A proline in a helical stretch of the Pseudomonadaceae tail terminator is the landmark of this site, with small hydrophobic residues nearby and charged ones farther out. The binder is a nanobody. All structures and changes in binding here come from computation, and none has been measured.

Target sequence: MPIRDVQSEVIEALKTLLAPAGHVEEGDVRTMFDDEDTGLPDSLIVLQPGDTIELGFGQETPRMKNSVREQVTINIVPVTRKRQYAAELRTLRLAVKVATAGNKAGLDSVQGVQLVSFAAQPTVSPEQGRRWAFHVMPLQVTYVQPLQ

Starting nanobody: EVQLVESGGGVVQPGGSLRLSCAASGFTFSREAMYWYRQAAGIERELIASINIVGSTEYVDSVKGRFTISRDNSENTMYLQMNSLRAEDTGLYYCAKYTKWPRPGGRESDTGSGVWGQGTLVTVSS

A model of the two together, with the target as the first chain:
Amino acid sequence: MPIRDVQSEVIEALKTLLAPAGHVEEGDVRTMFDDEDTGLPDSLIVLQPGDTIELGFGQETPRMKNSVREQVTINIVPVTRKRQYAAELRTLRLAVKVATAGNKAGLDSVQGVQLVSFAAQPTVSPEQGRRWAFHVMPLQVTYVQPLQ
Amino acid sequence: EVQLVESGGGVVQPGGSLRLSCAASGFTFSREAMYWYRQAAGIERELIASINIVGSTEYVDSVKGRFTISRDNSENTMYLQMNSLRAEDTGLYYCAKYTKWPRPGGRESDTGSGVWGQGTLVTVSS
């Protein structure tokens, strides 16, 4: 049996969970809008996986050889090219919150997910002169990753 | 059983208006993005409007400013207000929902089948 990739399962589940909020693409907002002819809607949600850390390693909790606890930050990034982008981004932020309502943001269907929370969002000023505006919603997911 | 039922189609003169309804049952309507498609004779279905779970909308360019999608979660109903109708708007209008995001890698998902109504006919003629 191949070892489960719990992080990949979380990302795929998020794509399904967020679909009611809008069109979802996995990508990197810094580079994915370089071409004008993307065929994308005026607003969408980008999933941008971020850092992964191993919890408890080098701490009092013994490190297990058959599994580890990890935390990944997955940035859920509403983006828009609509003219009234500030209002649109606030609405998309709400749509993401509604779409992820419930226990573990709806990720309790992924075996091994233990804790899910939105991290504190930094204060972000609107970008000037950019065709696409965006807002970053960091989702932190803690899970047990099998190593055997 | 998931069901979508369109109504409100009819015959109207150019420049006229119609309001279509999509009655939904068998799923939690407030948790789903909803879509309007149309199909003119000899043409594949075209996505024309979408509305997400908080009321944000998207439109194809040919209907922007003329059509308005809306939803009433308390009535499990989606609407399409069509103003300034043109002959090229003639066709069958379908409401739809999808449940799945397509997989990465350029191939659209084989598990994200949509649910469609039977359609309501809109005819715009002089």

Numbering is sequential along each chain, not an antibody scheme. The starting design is the current lead until a variant outranks it.

## Variant 1: A33V/N52S

A33V/N52S ranks far worse than the current lead. The binder's Ala33, in CDR1, rests on the target's proline, Pro20, while Asn52 in CDR2 lies against target Ala21 and hydrogen-bonds to its backbone. The variant has no reliable pose. Valine may crowd the proline and serine may fall short of the backbone, but this pair cannot separate those effects.

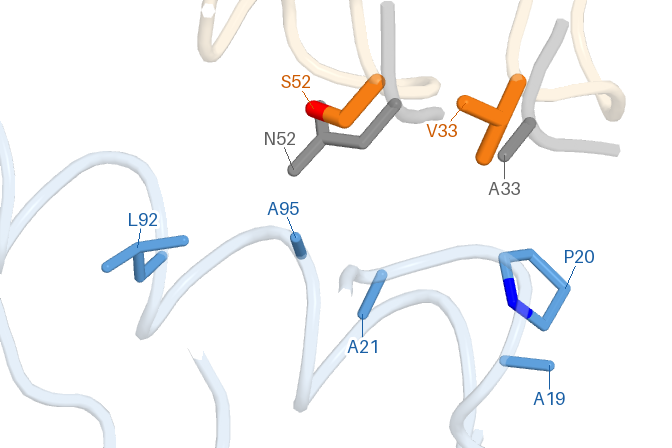
A33V/N52S near target Pro20 and Ala21, with old side chains in gray, new ones in orange and target residues in blue. Here and below, any dashes link polar atoms that lie close in one sampled model; only those that persist from model to model count as bonds in the text.

## Variant 2: E32I/I53V

E32I/I53V brings a large predicted loss. Glu32 in CDR1 only grazes target Pro20, whereas Ile53 in CDR2 makes a backbone-to-backbone hydrogen bond with it and nestles among target Pro20, Val98 and Ala99. The variant cannot be placed confidently. Valine might underfill that hydrophobic patch, though replacing the glutamate could also matter.

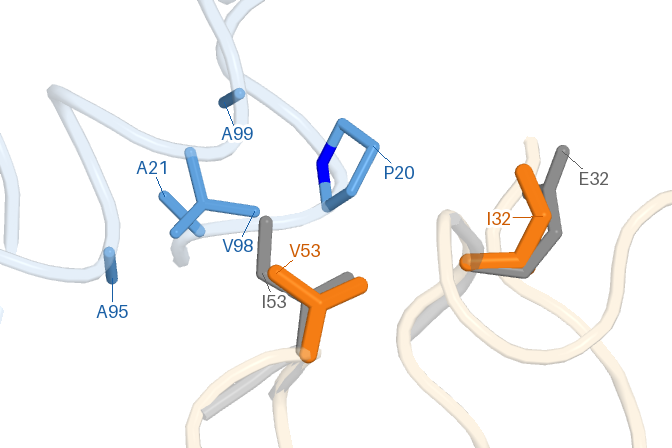
E32I/I53V laid onto the earlier design's pose, beside target Pro20, Val98 and Ala99.

## Variant 3: N52M

N52M is predicted to weaken binding greatly. Methionine lacks the amide with which the binder's Asn52 bonds to the backbone of target Ala21. No dependable pose emerges, but an exposed backbone group plausibly prefers a compact polar partner to a longer, greasy one.

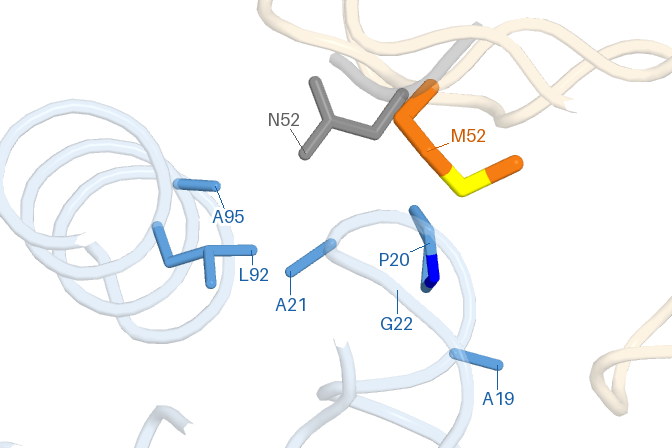
N52M beside target Pro20, Ala21 and Gly22.

## Variant 4: E32W

With E32W, predicted binding is weaker. This puts a bulky aromatic in place of a CDR1 acid and leaves the pose uncertain. Since Glu32 hardly reaches target Pro20, its contacts do not explain the loss.

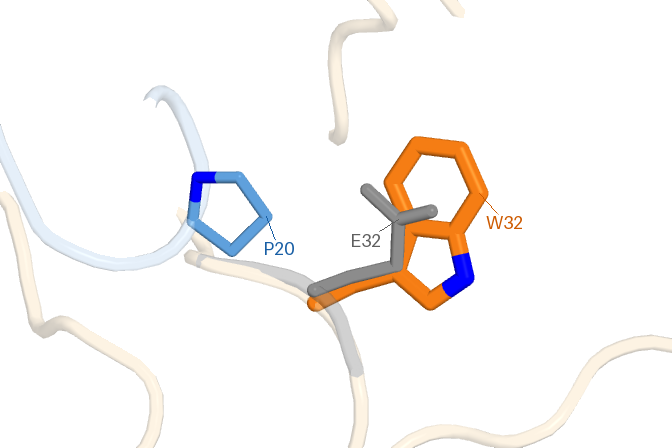
E32W next to target Pro20.

## Variant 5: R31Q/I53S

R31Q/I53S ranks worse. In the current lead, Arg31 of CDR1 hydrogen-bonds to the backbone of target Val98, a residue that the binder's Ile53 also touches. Glutamine shortens the reach and serine gives up hydrophobic surface. Either could hurt, and the new contacts are unresolved.

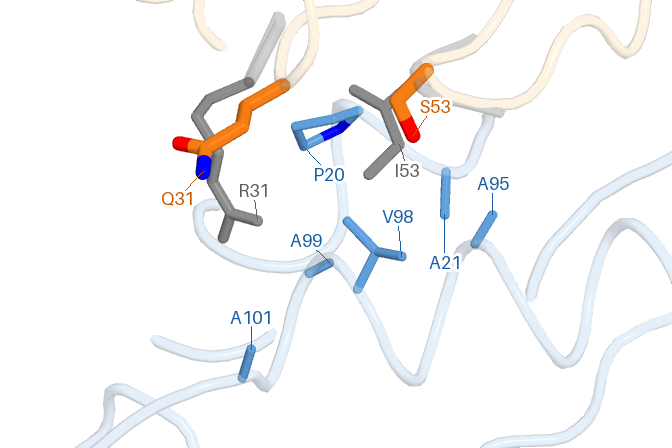
R31Q/I53S with target Pro20, Val98 and Ala99.

## Variant 6: E58Y

E58Y gives a predicted loss. Glu58 in CDR2 lies against target Pro41 and Asp42 and hydrogen-bonds to the backbones of Asp42 and Ser43, despite the nearby negative charges of target Asp42 and Glu88. Tyrosine removes the like charge but yields no trustworthy pose, suggesting that the glutamate's bonds outweigh any repulsion.

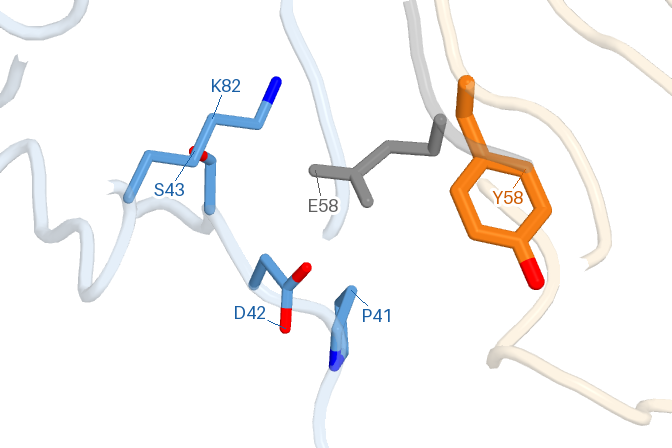
E58Y near target Pro41, Asp42, Ser43 and Lys82.

## Variant 7: R31F

R31F is predicted to weaken binding. A phenyl ring cannot donate the hydrogen bond that the binder's Arg31 gives to the backbone of target Val98. That is a likely cost, although the variant's placement is too uncertain to confirm it.

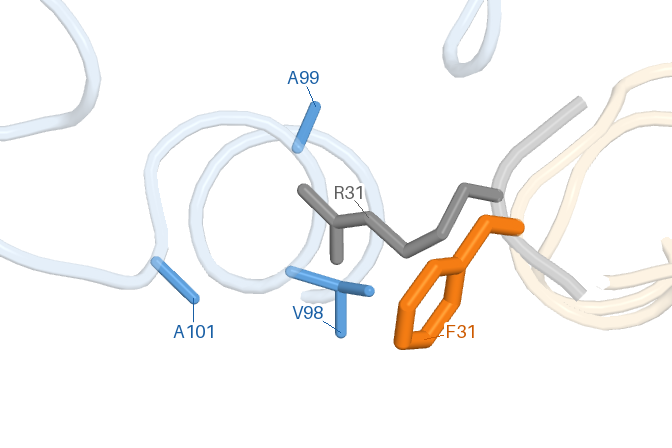
R31F beside target Val98, Ala99 and Ala101.

## Variant 8: V54Y/T57G

Predicted binding is much weaker with V54Y/T57G. Both edits fall in CDR2, where Val54 sits against the target helix at Leu94 and Ala95, and the backbone of Thr57 hydrogen-bonds to target Lys82. No clear pose remains. Tyrosine may be too large for the helix face, or glycine may loosen the loop.

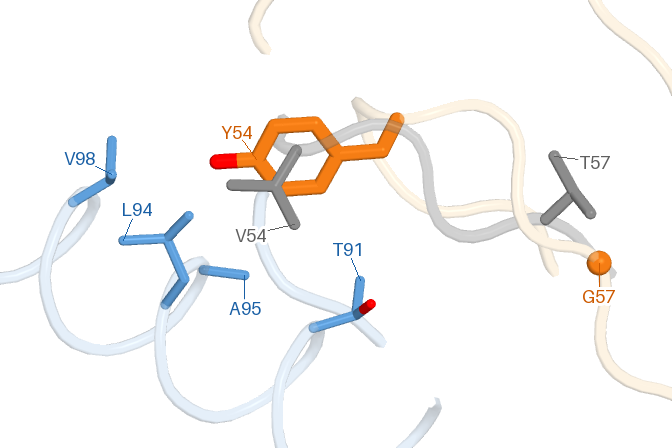
V54Y/T57G with target Thr91, Leu94 and Ala95.

## Variant 9: I53M/V54W

I53M/V54W ranks far worse. The original CDR2 pair covers target Pro20, Leu94, Ala95, Val98 and Ala99. Both replacements are hydrophobic, yet the variant finds no convincing placement, so shape probably matters as well as greasiness. Neither edit can be blamed alone.

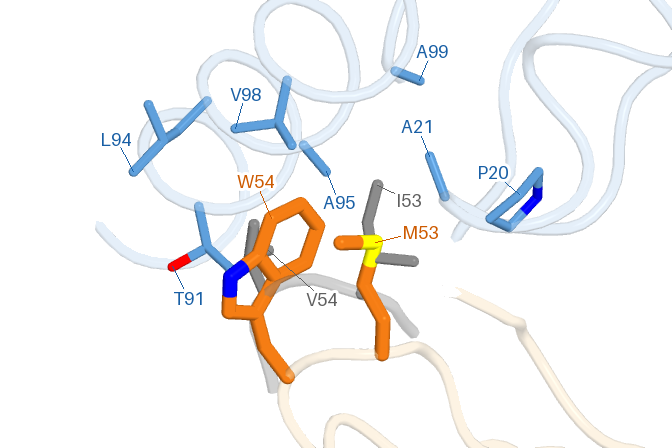
I53M/V54W near target Pro20, Leu94, Ala95 and Val98.

## Variant 10: A33W/W101D

A33W/W101D produces a large predicted loss. Trp101 in CDR3 lies against target Lys15, His23 and Val24 and hydrogen-bonds to the Val24 backbone. Aspartate discards that broad ring, while tryptophan at binder position 33 adds bulk where alanine met target Pro20. Both could contribute, but the resulting pose is unreliable.

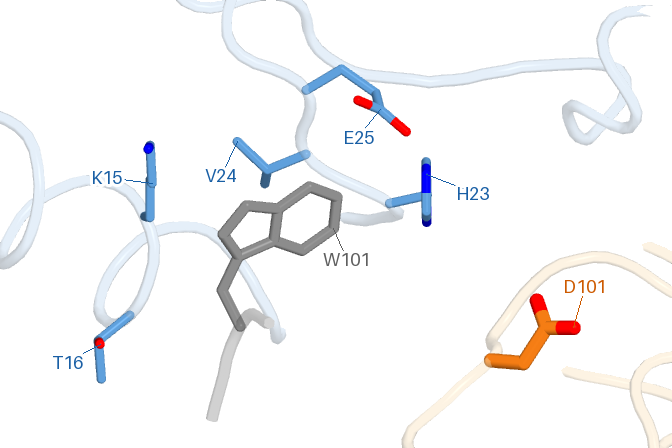
W101D laid onto the earlier design's pose, beside target Lys15, His23 and Val24.

## Variant 11: E58K

E58K is predicted to weaken binding sharply. A positive charge looks attractive near target Asp42 and Glu88, but lysine cannot accept hydrogen bonds from the target backbone as glutamate can, and target Lys82 might repel it. The pose is uncertain, as with tyrosine, and both results point to a specific role for the carboxylate.

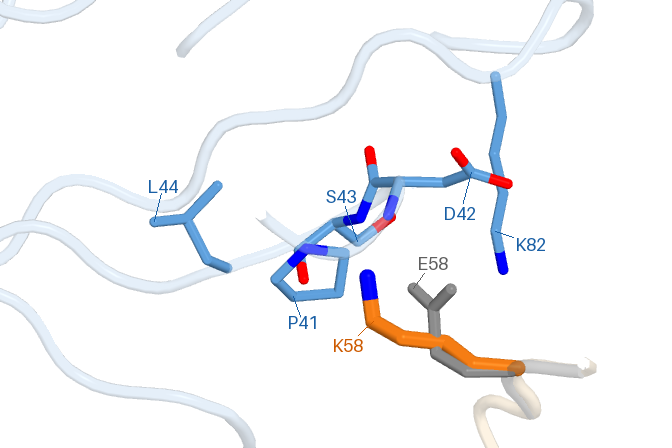
E58K laid onto the earlier design's pose, near target Asp42, Ser43 and Lys82.

## Variant 12: A33V

A33V alone ranks far worse. Even this modest enlargement of the binder residue facing target Pro20 leaves no credible pose, which suggests very little spare room. Crowding would also fit the earlier pairs containing A33V or A33W, without clearing their partner edits.

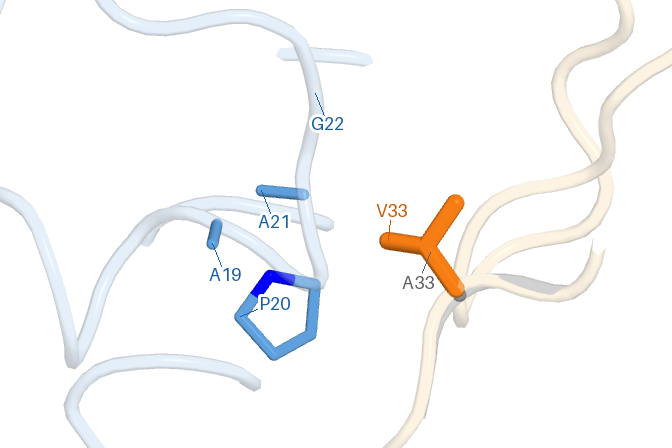
A33V laid onto the earlier design's pose, beside target Ala19, Pro20 and Ala21.

## Variant 13: N52V/V54Y

For N52V/V54Y, the predicted loss is large. Valine cannot reproduce the side-chain hydrogen bond from the binder's Asn52 to target Ala21, and tyrosine adds bulk where Val54 met target Leu94 and Ala95. With two edits and no settled pose, the cause stays open.

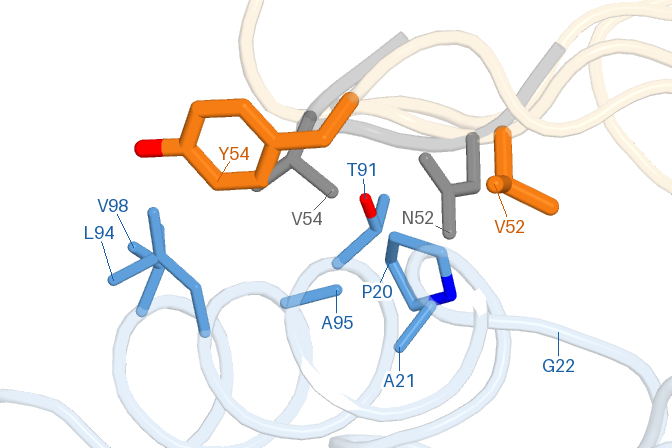
N52V/V54Y with target Ala21, Leu94 and Ala95.

## Variant 14: W101Y

W101Y ranks better and becomes the current lead. Where tryptophan touched target Lys15, His23 and Val24, tyrosine lies against Ala19, Gly22 and His23. The hydrogen bond to Val24 gives way to one between the tyrosine's backbone and His23, and the binder's Arg103 now touches His23 too. The smaller ring may let CDR3 settle more comfortably on this target loop.

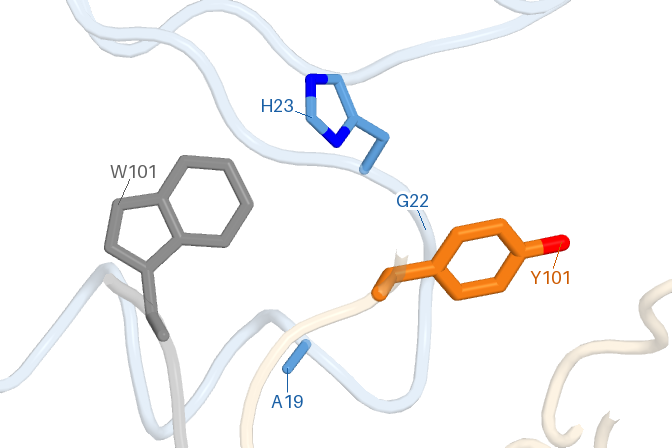
W101Y with the old binder laid onto the new pose, near target Ala19, Gly22 and His23.

## Variant 15: Y101H

Predicted binding is weaker with Y101H, so tyrosine stays. Histidine keeps the contacts with target Ala19, Gly22 and His23 and even adds a hydrogen bond to the His23 backbone. The contacts therefore do not explain the loss; perhaps a smaller, more polar ring is less favorable to bury.

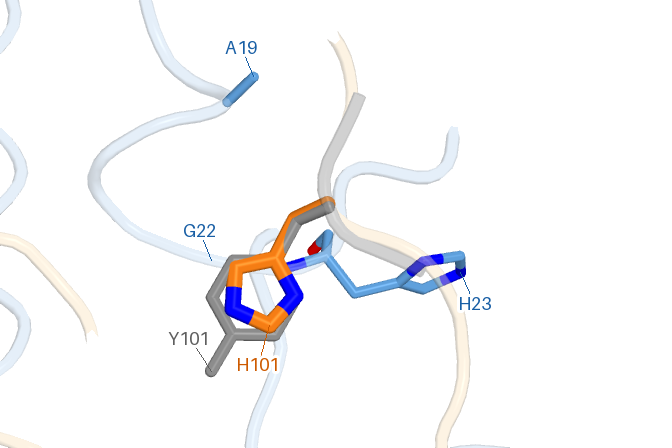
Y101H beside target Ala19, Gly22 and His23.

## Variant 16: V54I/R103N

V54I/R103N ranks far worse. In the current lead, the binder's Val54 touches target Thr91, Leu94 and Ala95. Arg103 in CDR3 leans on and hydrogen-bonds to target His23, and forms a salt bridge with Glu25. Asparagine lacks that charge and reach, and isoleucine may crowd the helix. The new pose is doubtful, and neither effect is isolated.

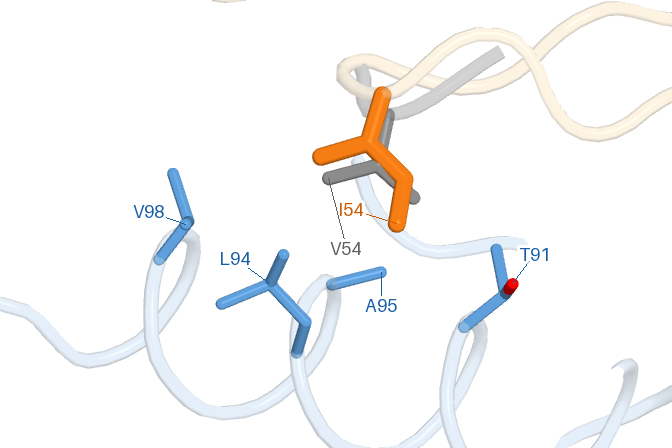
V54I near target Thr91, Leu94 and Ala95.

## Variant 17: Y98L/S113N

Y98L/S113N is predicted to strengthen binding greatly, and both edits are carried forward. Neither CDR3 position has a persistent target contact before or after, although Ser56 in CDR2 gains a hydrogen bond to target Glu88. The effect may be indirect, through loop shape or stability, and cannot be credited to either edit alone.

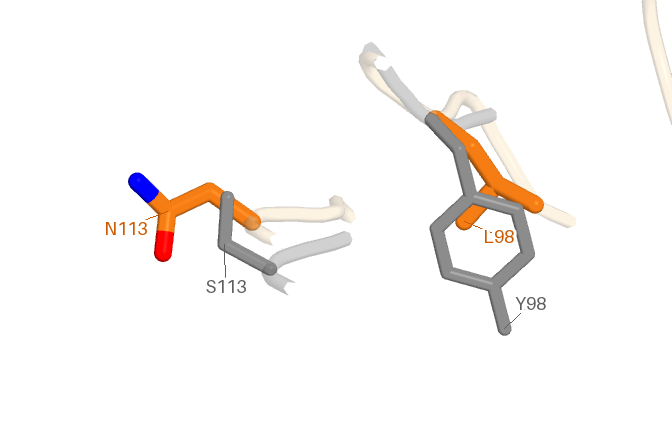
Y98L/S113N, with no target residue close enough to be drawn.

## What the predictions favor

The best design overall carries Y98L/W101Y/S113N, ranks far better than the start and has a confidently predicted interface.

Final nanobody: EVQLVESGGGVVQPGGSLRLSCAASGFTFSREAMYWYRQAAGIERELIASINIVGSTEYVDSVKGRFTISRDNSENTMYLQMNSLRAEDTGLYYCAKLTKYPRPGGRESDTGNGVWGQGTLVTVSS

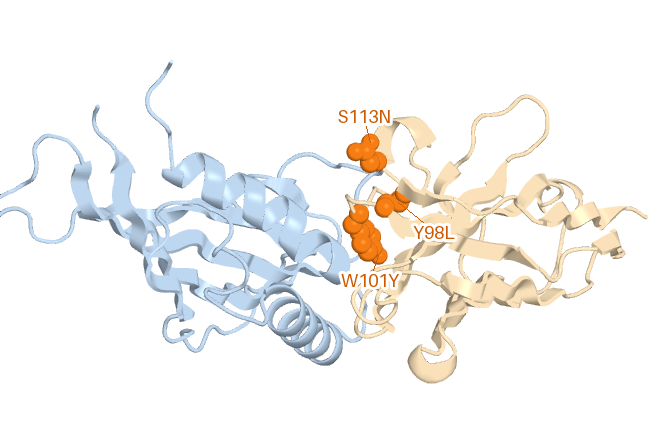
The final complex, with the target in pale blue, the binder in pale orange and side chains that differ from the start as orange spheres.

The predictions favor a close fit around target Pro20 and the neighboring helix: a tiny side chain at binder position 33, an amide at 52 for the target's Ala21 backbone, and the branched hydrophobic pair Ile53 and Val54. Evidence for that pair comes only from contacts and combined edits.

On the polar side, they favor the binder's Glu58, which bonds to the target backbone at Asp42 and Ser43 and, in the final model, forms a salt bridge with Lys82. Binder Ser56, the Thr57 backbone and framework Lys64 pair with target Glu88, Lys82 and Asp42, respectively. In CDR3, tyrosine is preferred at 101 over tryptophan or histidine, the long, positive Arg103 reaches target His23 and Glu25, and Leu98 and Asn113 are best kept together.

The predictions argue against extra bulk at binder position 33 and probably 54, aromatic replacements for Arg31 or Glu32, and giving up side chains that hydrogen-bond to the target backbone at 52 and 58, even when nearby charges seem to invite a swap.